# Mutating a nanobody against ribosomal protein eS24

The nanobody covers a surface of small ribosomal subunit protein eS24, from unclassified Theionarchaea, where the end of a helix and the following loop lie beside several strands. The patch mixes hydrophobic side chains with polar and charged ones. All structures and outcomes here come from prediction, not experiment.

Target sequence: MTTQDRNLFKPNLQTERMEIQIIEEKDNPLLERKEIQLRVIQDAGSPKISDLRKKIAAQLSLDENLFVVQRVYAEYGMNESRCVLKIYNTEERLKAVEAVHVLRKNGLVEVSDESS

Starting nanobody: QVQLVETGGGLVQAGGSLRLSCAASGRTSSILISAWFRQAPGTEREFVALINIVDKPIYADSVKGRFVISRDNDKNMAYLQMNSLKSEDTAIYYCGALYRARDSPAYGPEAYNYWGQGTQVTVSS

Predicted structure:
Amino acid sequence: MTTQDRNLFKPNLQTERMEIQIIEEKDNPLLERKEIQLRVIQDAGSPKISDLRKKIAAQLSLDENLFVVQRVYAEYGMNESRCVLKIYNTEERLKAVEAVHVLRKNGLVEVSDESS
Amino acid sequence: QVQLVETGGGLVQAGGSLRLSCAASGRTSSILISAWFRQAPGTEREFVALINIVDKPIYADSVKGRFVISRDNDKNMAYLQMNSLKSEDTAIYYCGALYRARDSPAYGPEAYNYWGQGTQVTVSS
Repeated sequence: MTTQDRNLFKPNLQTERMEIQIIEEKDNPLLERKEIQLRVIQDAGSPKISDLRKKIAAQLSLDENLFVVQRVYAEYGMNESRCVLKIYNTEERLKAVEAVHVLRKNGLVEVSDESS
Repeated sequence: QVQLVETGGGLVQAGGSLRLSCAASGRTSSILISAWFRQAPGTEREFVALINIVDKPIYADSVKGRFVISRDNDKNMAYLQMNSLKSEDTAIYYCGALYRARDSPAYGPEAYNYWGQGTQVTVSS
């Protein structure tokens, strides 16, 4: 164990275990979004959507309020999955286009608006 | 596989402006993020600005409102317009290109796959 500050508990340098590869990207001008096919490689199991969102936002410098990610399938035996990343220009457009269940899985569900 | 060359550095008085350019050559079609970092003597390379995969600019707090990053994907050029320069902006400015996401955040230098040689910016008071 090295004596540097970051050494004491170094899970974050040599133990970062999620890699995101961009397979394909295309613009969707009718829905005003960019669509990106991702290959996600991780050491153990499929990542939670919430963890995947944090990594995507950090690694691609994206605003979490402007994208959703959806898992298409998991690649068996390789600890990898295929995901689609949909990036919008505005939060309003994202919420207008995406289904509520997609928004909920991405933690973008607004507080319930039962009154009014 | 990608080469980056910075130009436009030099000596300028405080309050003045400079425009840096970064020319990319090679397999540039896969560049996802273009960024500018800077390094003053005795310090680590620090984030200045980036343009992300949807062409949205992101700035360090220290330069926000004074610097403008842009890029021209047709010409494989990235630019940094630096206005209202201060002596604290004196540094070697590096352009970086990220073309494969790594397990590092984009505001950190370890995220970037290629770097230019740097261009000196000196701001005199």

Numbering is sequential along each chain, not an antibody scheme. Each design mutates one nanobody residue in the running best, initially the starting sequence, and is compared with it.

## D103Q

Q: Asp103 in CDR3 forms a salt bridge with target Lys55 and a hydrogen bond with Gln59. What does glutamine do here?

A: The design is predicted to bind more weakly. Gln103 trades both contacts for a hydrogen bond to the backbone of target Met18, which probably cannot replace the charge pair.

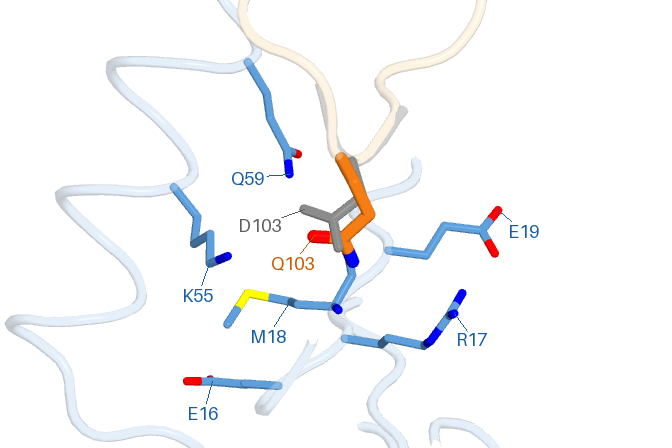
D103Q near target Met18, Lys55 and Gln59, with the old side chain gray, the new one orange and target residues blue. Only one of the repeated predictions is pictured each time, with dashes for its possible hydrogen bonds; the text goes by what most predictions agree on, which may be fewer bonds.

## I53S

Q: Ile53 in CDR2 rests against Ile36 on a target strand. What happens with serine?

A: A much weaker binder is expected, and no reliable pose emerges. Small, polar serine probably leaves this hydrophobic spot uncovered.

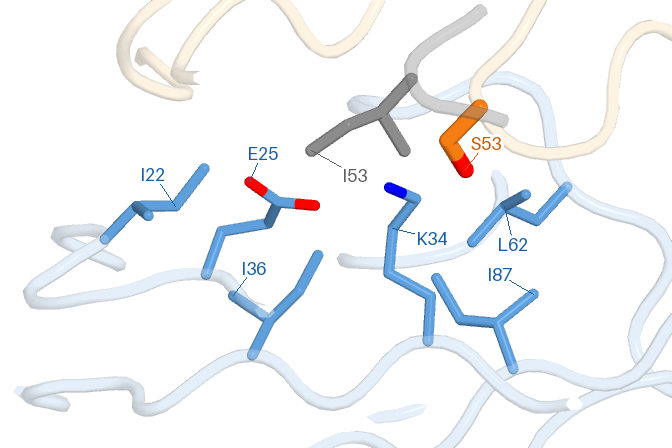
I53S near target Ile22, Ile36 and Ile87.

## R102N

Q: The backbone of Arg102 in CDR3 hydrogen-bonds to target Gln59. How does asparagine fare?

A: It underperforms in silico, and its placement is uncertain. Asparagine keeps the same backbone atoms, so the cause may lie in loop shape or the lost charge.

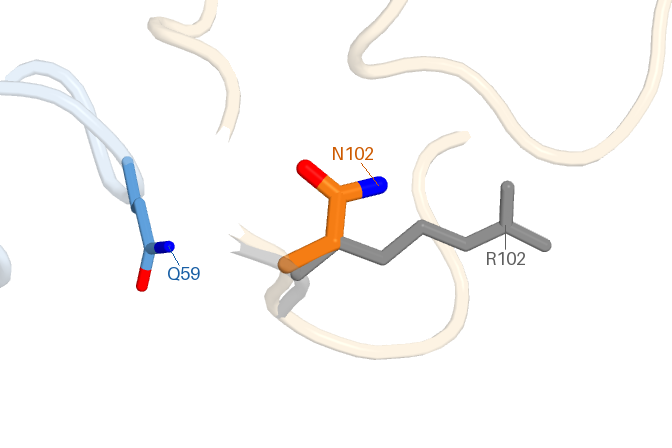
R102N beside target Gln59.

## N52A

Q: Asn52 in CDR2 hydrogen-bonds to the backbone of Ser61 in the target's loop. What follows from alanine?

A: Predicted binding is much weaker, with no dependable pose. A methyl group cannot make this hydrogen bond, which likely anchors CDR2.

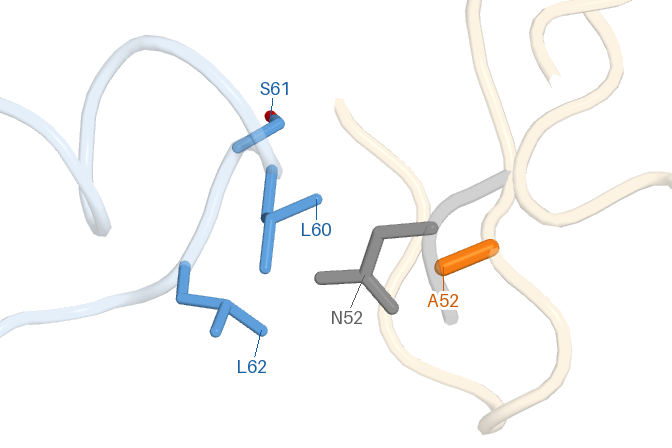
N52A laid onto the earlier design's pose, near target Leu60, Ser61 and Leu62.

## L98H

Q: Leu98 in CDR3 only grazes target Gln59. What does histidine change?

A: The design is expected to be a weaker binder, and its pose is unresolved. Losing so light a contact hardly explains this; a polar ring might disturb the base of CDR3.

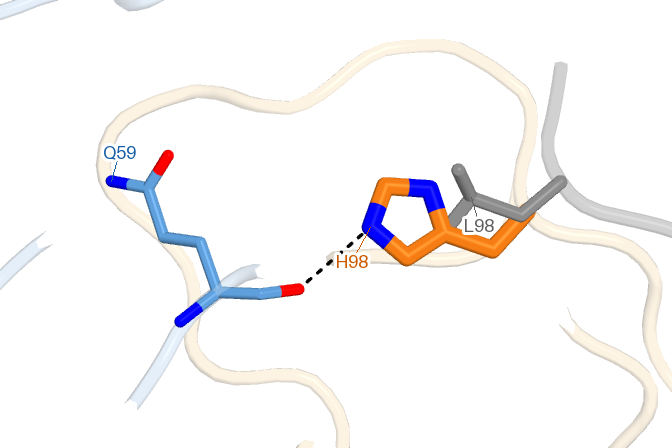
L98H near target Gln59.

## A106M

Q: Ala106 in CDR3 shares a backbone-to-backbone hydrogen bond with Ala58 in the target's helix. How does methionine compare?

A: It underperforms badly in silico and cannot be placed with confidence. A long side chain may not fit where the backbones come so close.

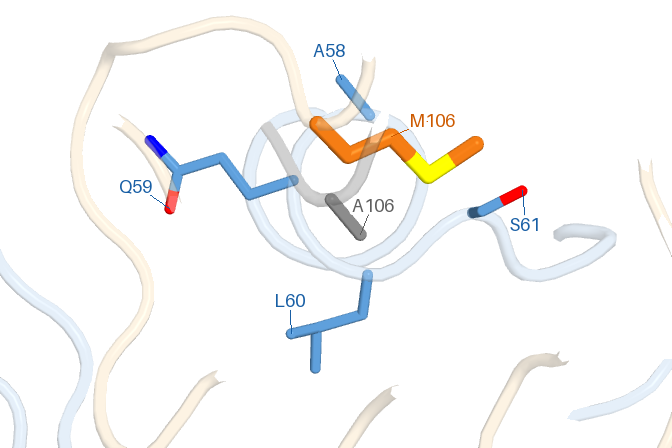
A106M near target Ala58, Gln59 and Ser61.

## I33T

Q: Ile33 in CDR1 lies against Leu60 at the end of the target's helix. What is the effect of threonine?

A: Weaker binding is predicted, without a trustworthy pose. Threonine is branched like isoleucine, but smaller and more polar, so it probably covers Leu60 less well.

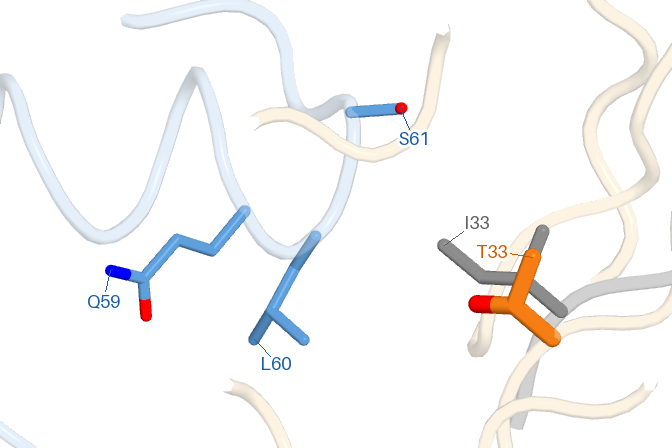
I33T beside target Leu60.

## I33L

Q: Leucine is an isomer of isoleucine. What happens when it replaces Ile33 against target Leu60?

A: This design underperforms in silico, and its pose is uncertain too. Size and hydrophobicity are preserved, which suggests that shape matters here.

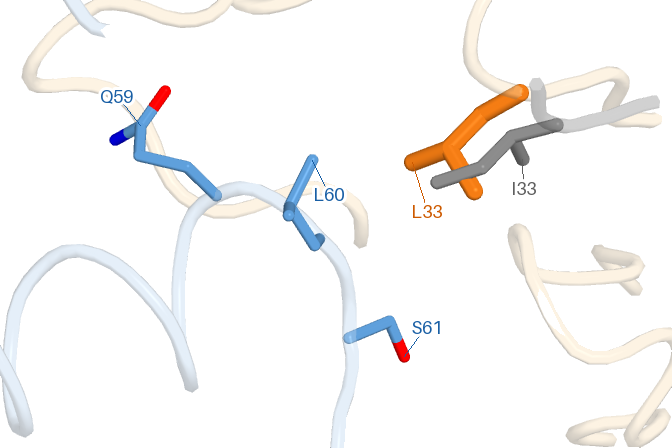
I33L beside target Leu60.

## I58K

Q: Ile58 in CDR2 brushes target Ser61. How does lysine fare there?

A: The design is predicted to bind more tightly and becomes the running best. Lys58 forms a salt bridge with target Asp63. A long, charged side chain probably suits this polar edge better than a hydrophobic one.

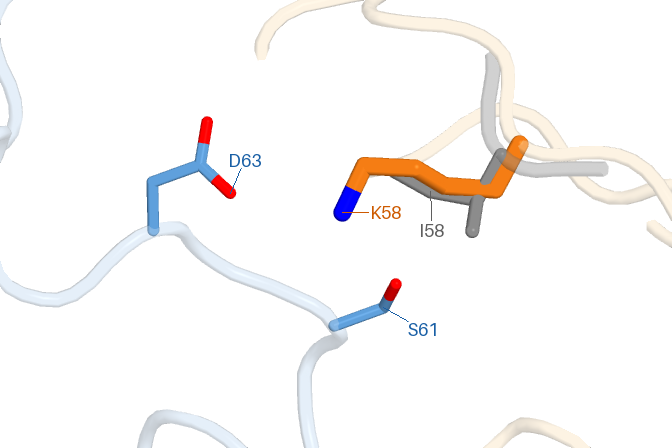
I58K near target Ser61 and Asp63.

## L50D

Q: Leu50 in CDR2 sits against target Ser61. What does aspartate do?

A: It is expected to be a much weaker binder. Asp50 hydrogen-bonds to Ser61, but the pose shifts. The nanobody's Lys56 and Lys58 lose their salt bridges to target Asp63, and Arg102 loses its backbone bond to target Gln59. One hydrogen bond probably cannot pay for placing a negative charge in the interface.

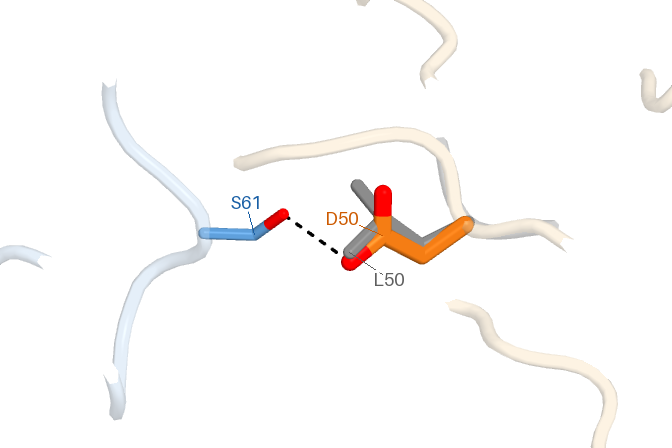
L50D near target Ser61, with the old binder laid onto the new pose.

## Y99V

Q: Tyr99 in CDR3 has no consistent contact with the target. What follows from valine?

A: The design outperforms the running best in silico and replaces it, carrying I58K + Y99V. Val99 only skims target Ile20 and Gln21, but other contacts change. The nanobody's Ala101 gains a backbone-to-backbone hydrogen bond with target Ile20, Arg102 settles against target Glu19, and Ile53 reaches target Glu25.

Both lysine salt bridges to target Asp63 disappear, as does Ala106's bond to target Ala58. Removing the bulky ring may let CDR3 lie along the target's strand, outweighing these losses.

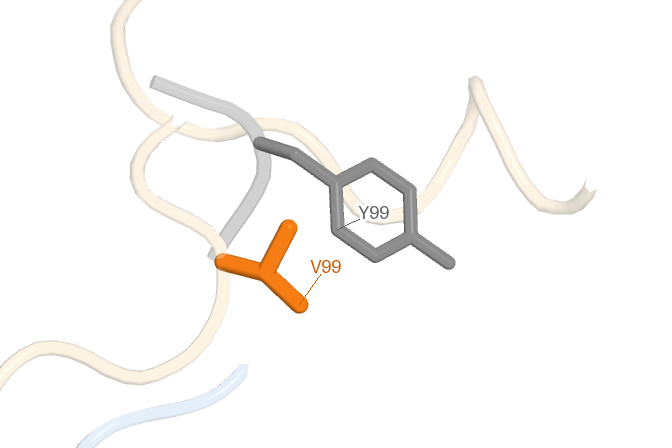
Y99V, with no target residue close enough to be drawn.

## I53V

Q: Ile53 in CDR2 now contacts target Glu25 and Ile36. How does valine, one carbon smaller, compare?

A: It is predicted to bind more weakly. Val53 makes only glancing contacts with target Glu25, Lys34, Ile36, Leu62 and Ile87, so it seems too short to fill the space.

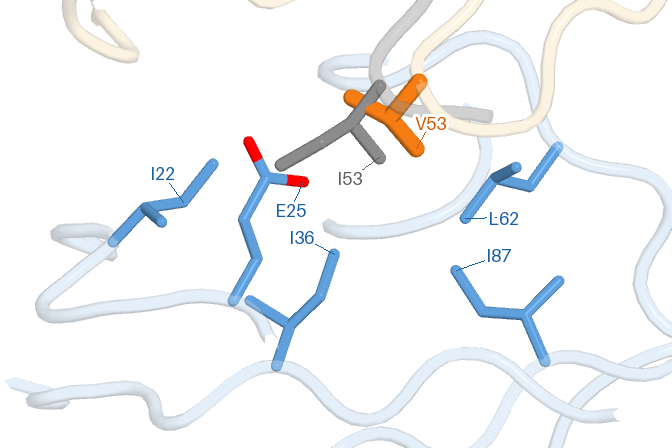
I53V near target Glu25, Ile36, Leu62 and Ile87.

## I53F

Q: What if phenylalanine takes the place of Ile53 against target Glu25 and Ile36?

A: The design underperforms by a wide margin in silico. Phe53 presses against target Lys34, Ile36, Leu60 and Ile87, and the pose moves. Ala106 regains its bond to target Ala58, but Arg100 and Arg102 lose their hold on target Glu19, including Arg102's salt bridge. The ring is probably too bulky for the previous arrangement.

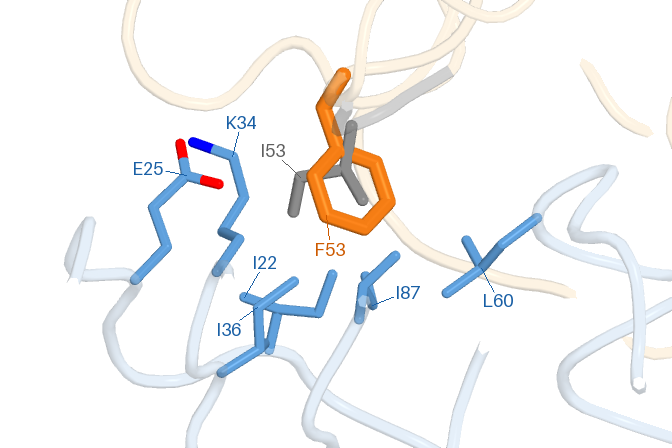
I53F near target Lys34, Ile36, Leu60 and Ile87.

## L32Y

Q: Leu32 in CDR1 lies against target Ile22 and Leu60. What does tyrosine change?

A: Predicted binding is about the same, so Leu32 stays. Tyr32 keeps only the Ile22 contact. The salt bridges to target Asp63 and the bond to target Ala58 return, while contacts from Ile53, Lys58 and Arg100 to target Glu25, Ser61 and Glu19, respectively, are lost. Gains and losses appear to cancel.

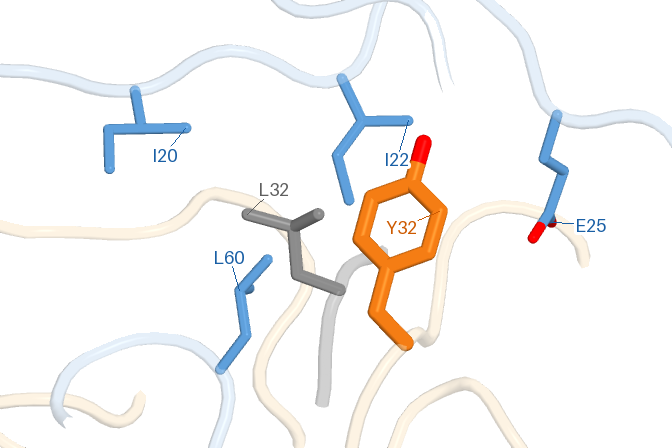
L32Y near target Ile22 and Leu60.

## I33Y

Q: Ile33 in CDR1 still rests on target Leu60. How does tyrosine fare at this position?

A: A much weaker binder is expected, with no convincing pose. The ring likely crowds a site that, judging from threonine and leucine, suits isoleucine's particular shape.

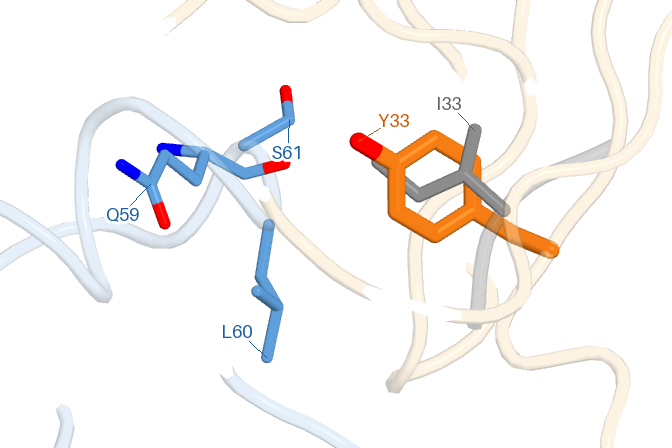
I33Y laid onto the earlier design's pose, beside target Leu60.

## A106P

Q: Ala106 in CDR3 now makes only light contact with target Ala58 and Gln59. What happens with proline?

A: The design is predicted to bind much more tightly, and A106P joins the running best. Pro106 nestles against target Gln59, and neighboring Tyr107 gains a hydrogen bond to target Ser61. Unlike long, flexible methionine, proline is compact and may stiffen the loop in a useful shape. Its lack of a backbone NH probably costs little, since the bond to Ala58 had already gone.

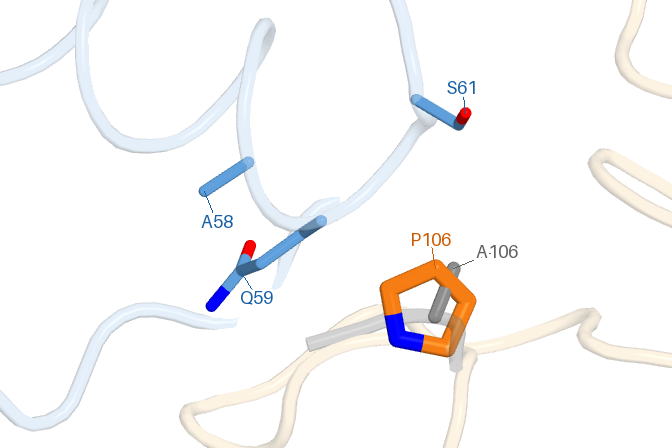
A106P near target Ala58, Gln59 and Ser61.

## R100L

Q: Arg100 in CDR3 lies along Glu19 and Gln21 on a target strand. What is the effect of leucine?

A: Much weaker binding is predicted. Leu100 finds no lasting contact, and Arg102 loses its packing and salt bridge with target Glu19. Contacts gained from Leu50 to target Ser61 and from Asp103 to target Gln59 do not compensate. Arginine's reach and charge probably help hold CDR3 against this polar strand.

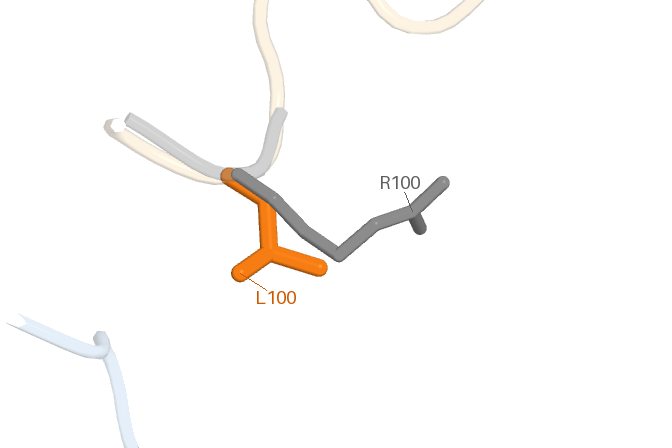
R100L, with the old binder laid onto the new pose and no target residue close enough to be drawn.

## S104Q

Q: Ser104 in CDR3 just brushes target Gln59. How does glutamine compare?

A: The two perform about equally in silico, so Ser104 stays. Gln104 makes similarly faint contact, suggesting a peripheral position. Asp103 gains a hydrogen bond to target Gln59, while Ala101 stops resting against it.

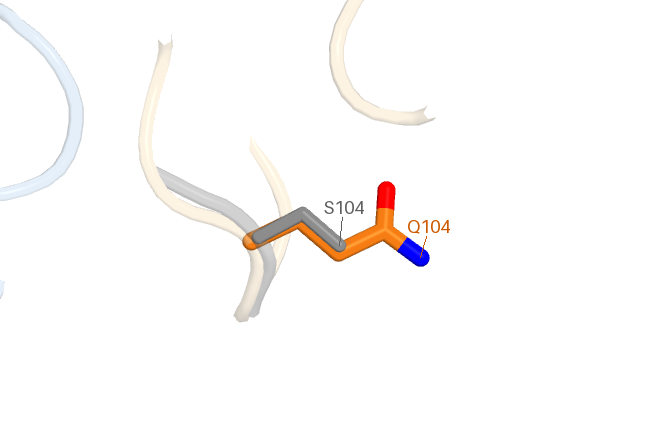
S104Q, with no target residue close enough to be drawn.

## The overall best design

I58K + Y99V + A106P is the overall best. It is predicted to bind much more tightly than the starting nanobody, with a confidently modelled interface.

Final nanobody: QVQLVETGGGLVQAGGSLRLSCAASGRTSSILISAWFRQAPGTEREFVALINIVDKPKYADSVKGRFVISRDNDKNMAYLQMNSLKSEDTAIYYCGALVRARDSPPYGPEAYNYWGQGTQVTVSS

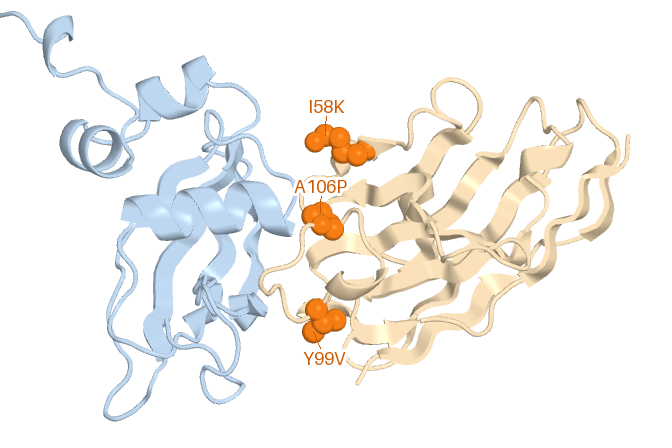
The final complex, with the target pale blue, the nanobody pale orange and side chains that differ from the start as orange spheres.

## What this target wants from a binder

Over the target's hydrophobic patch, the predictions favor closely fitted aliphatic side chains: Ile33 on Leu60, and Ile53 on Ile36 and Glu25. Leu32 and Val54 complete this cover, though position 32 also accepts tyrosine.

Around target Ser61, they favor hydrogen bonding from Asn52, Lys58 and Tyr107. In CDR3, they favor Arg100 and Arg102 against target Glu19, Asp103 opposite target Lys55, and compact proline at 106 against target Gln59. Valine at 99 seems to help indirectly, letting Ala101 pair with the backbone of target Ile20.

The predictions disfavor changing the size or shape of Ile33 or Ile53, removing the Asn52 amide, and neutralizing CDR3 positions 100, 102 or 103. They also argue against aspartate at 50, histidine at 98 and methionine at 106.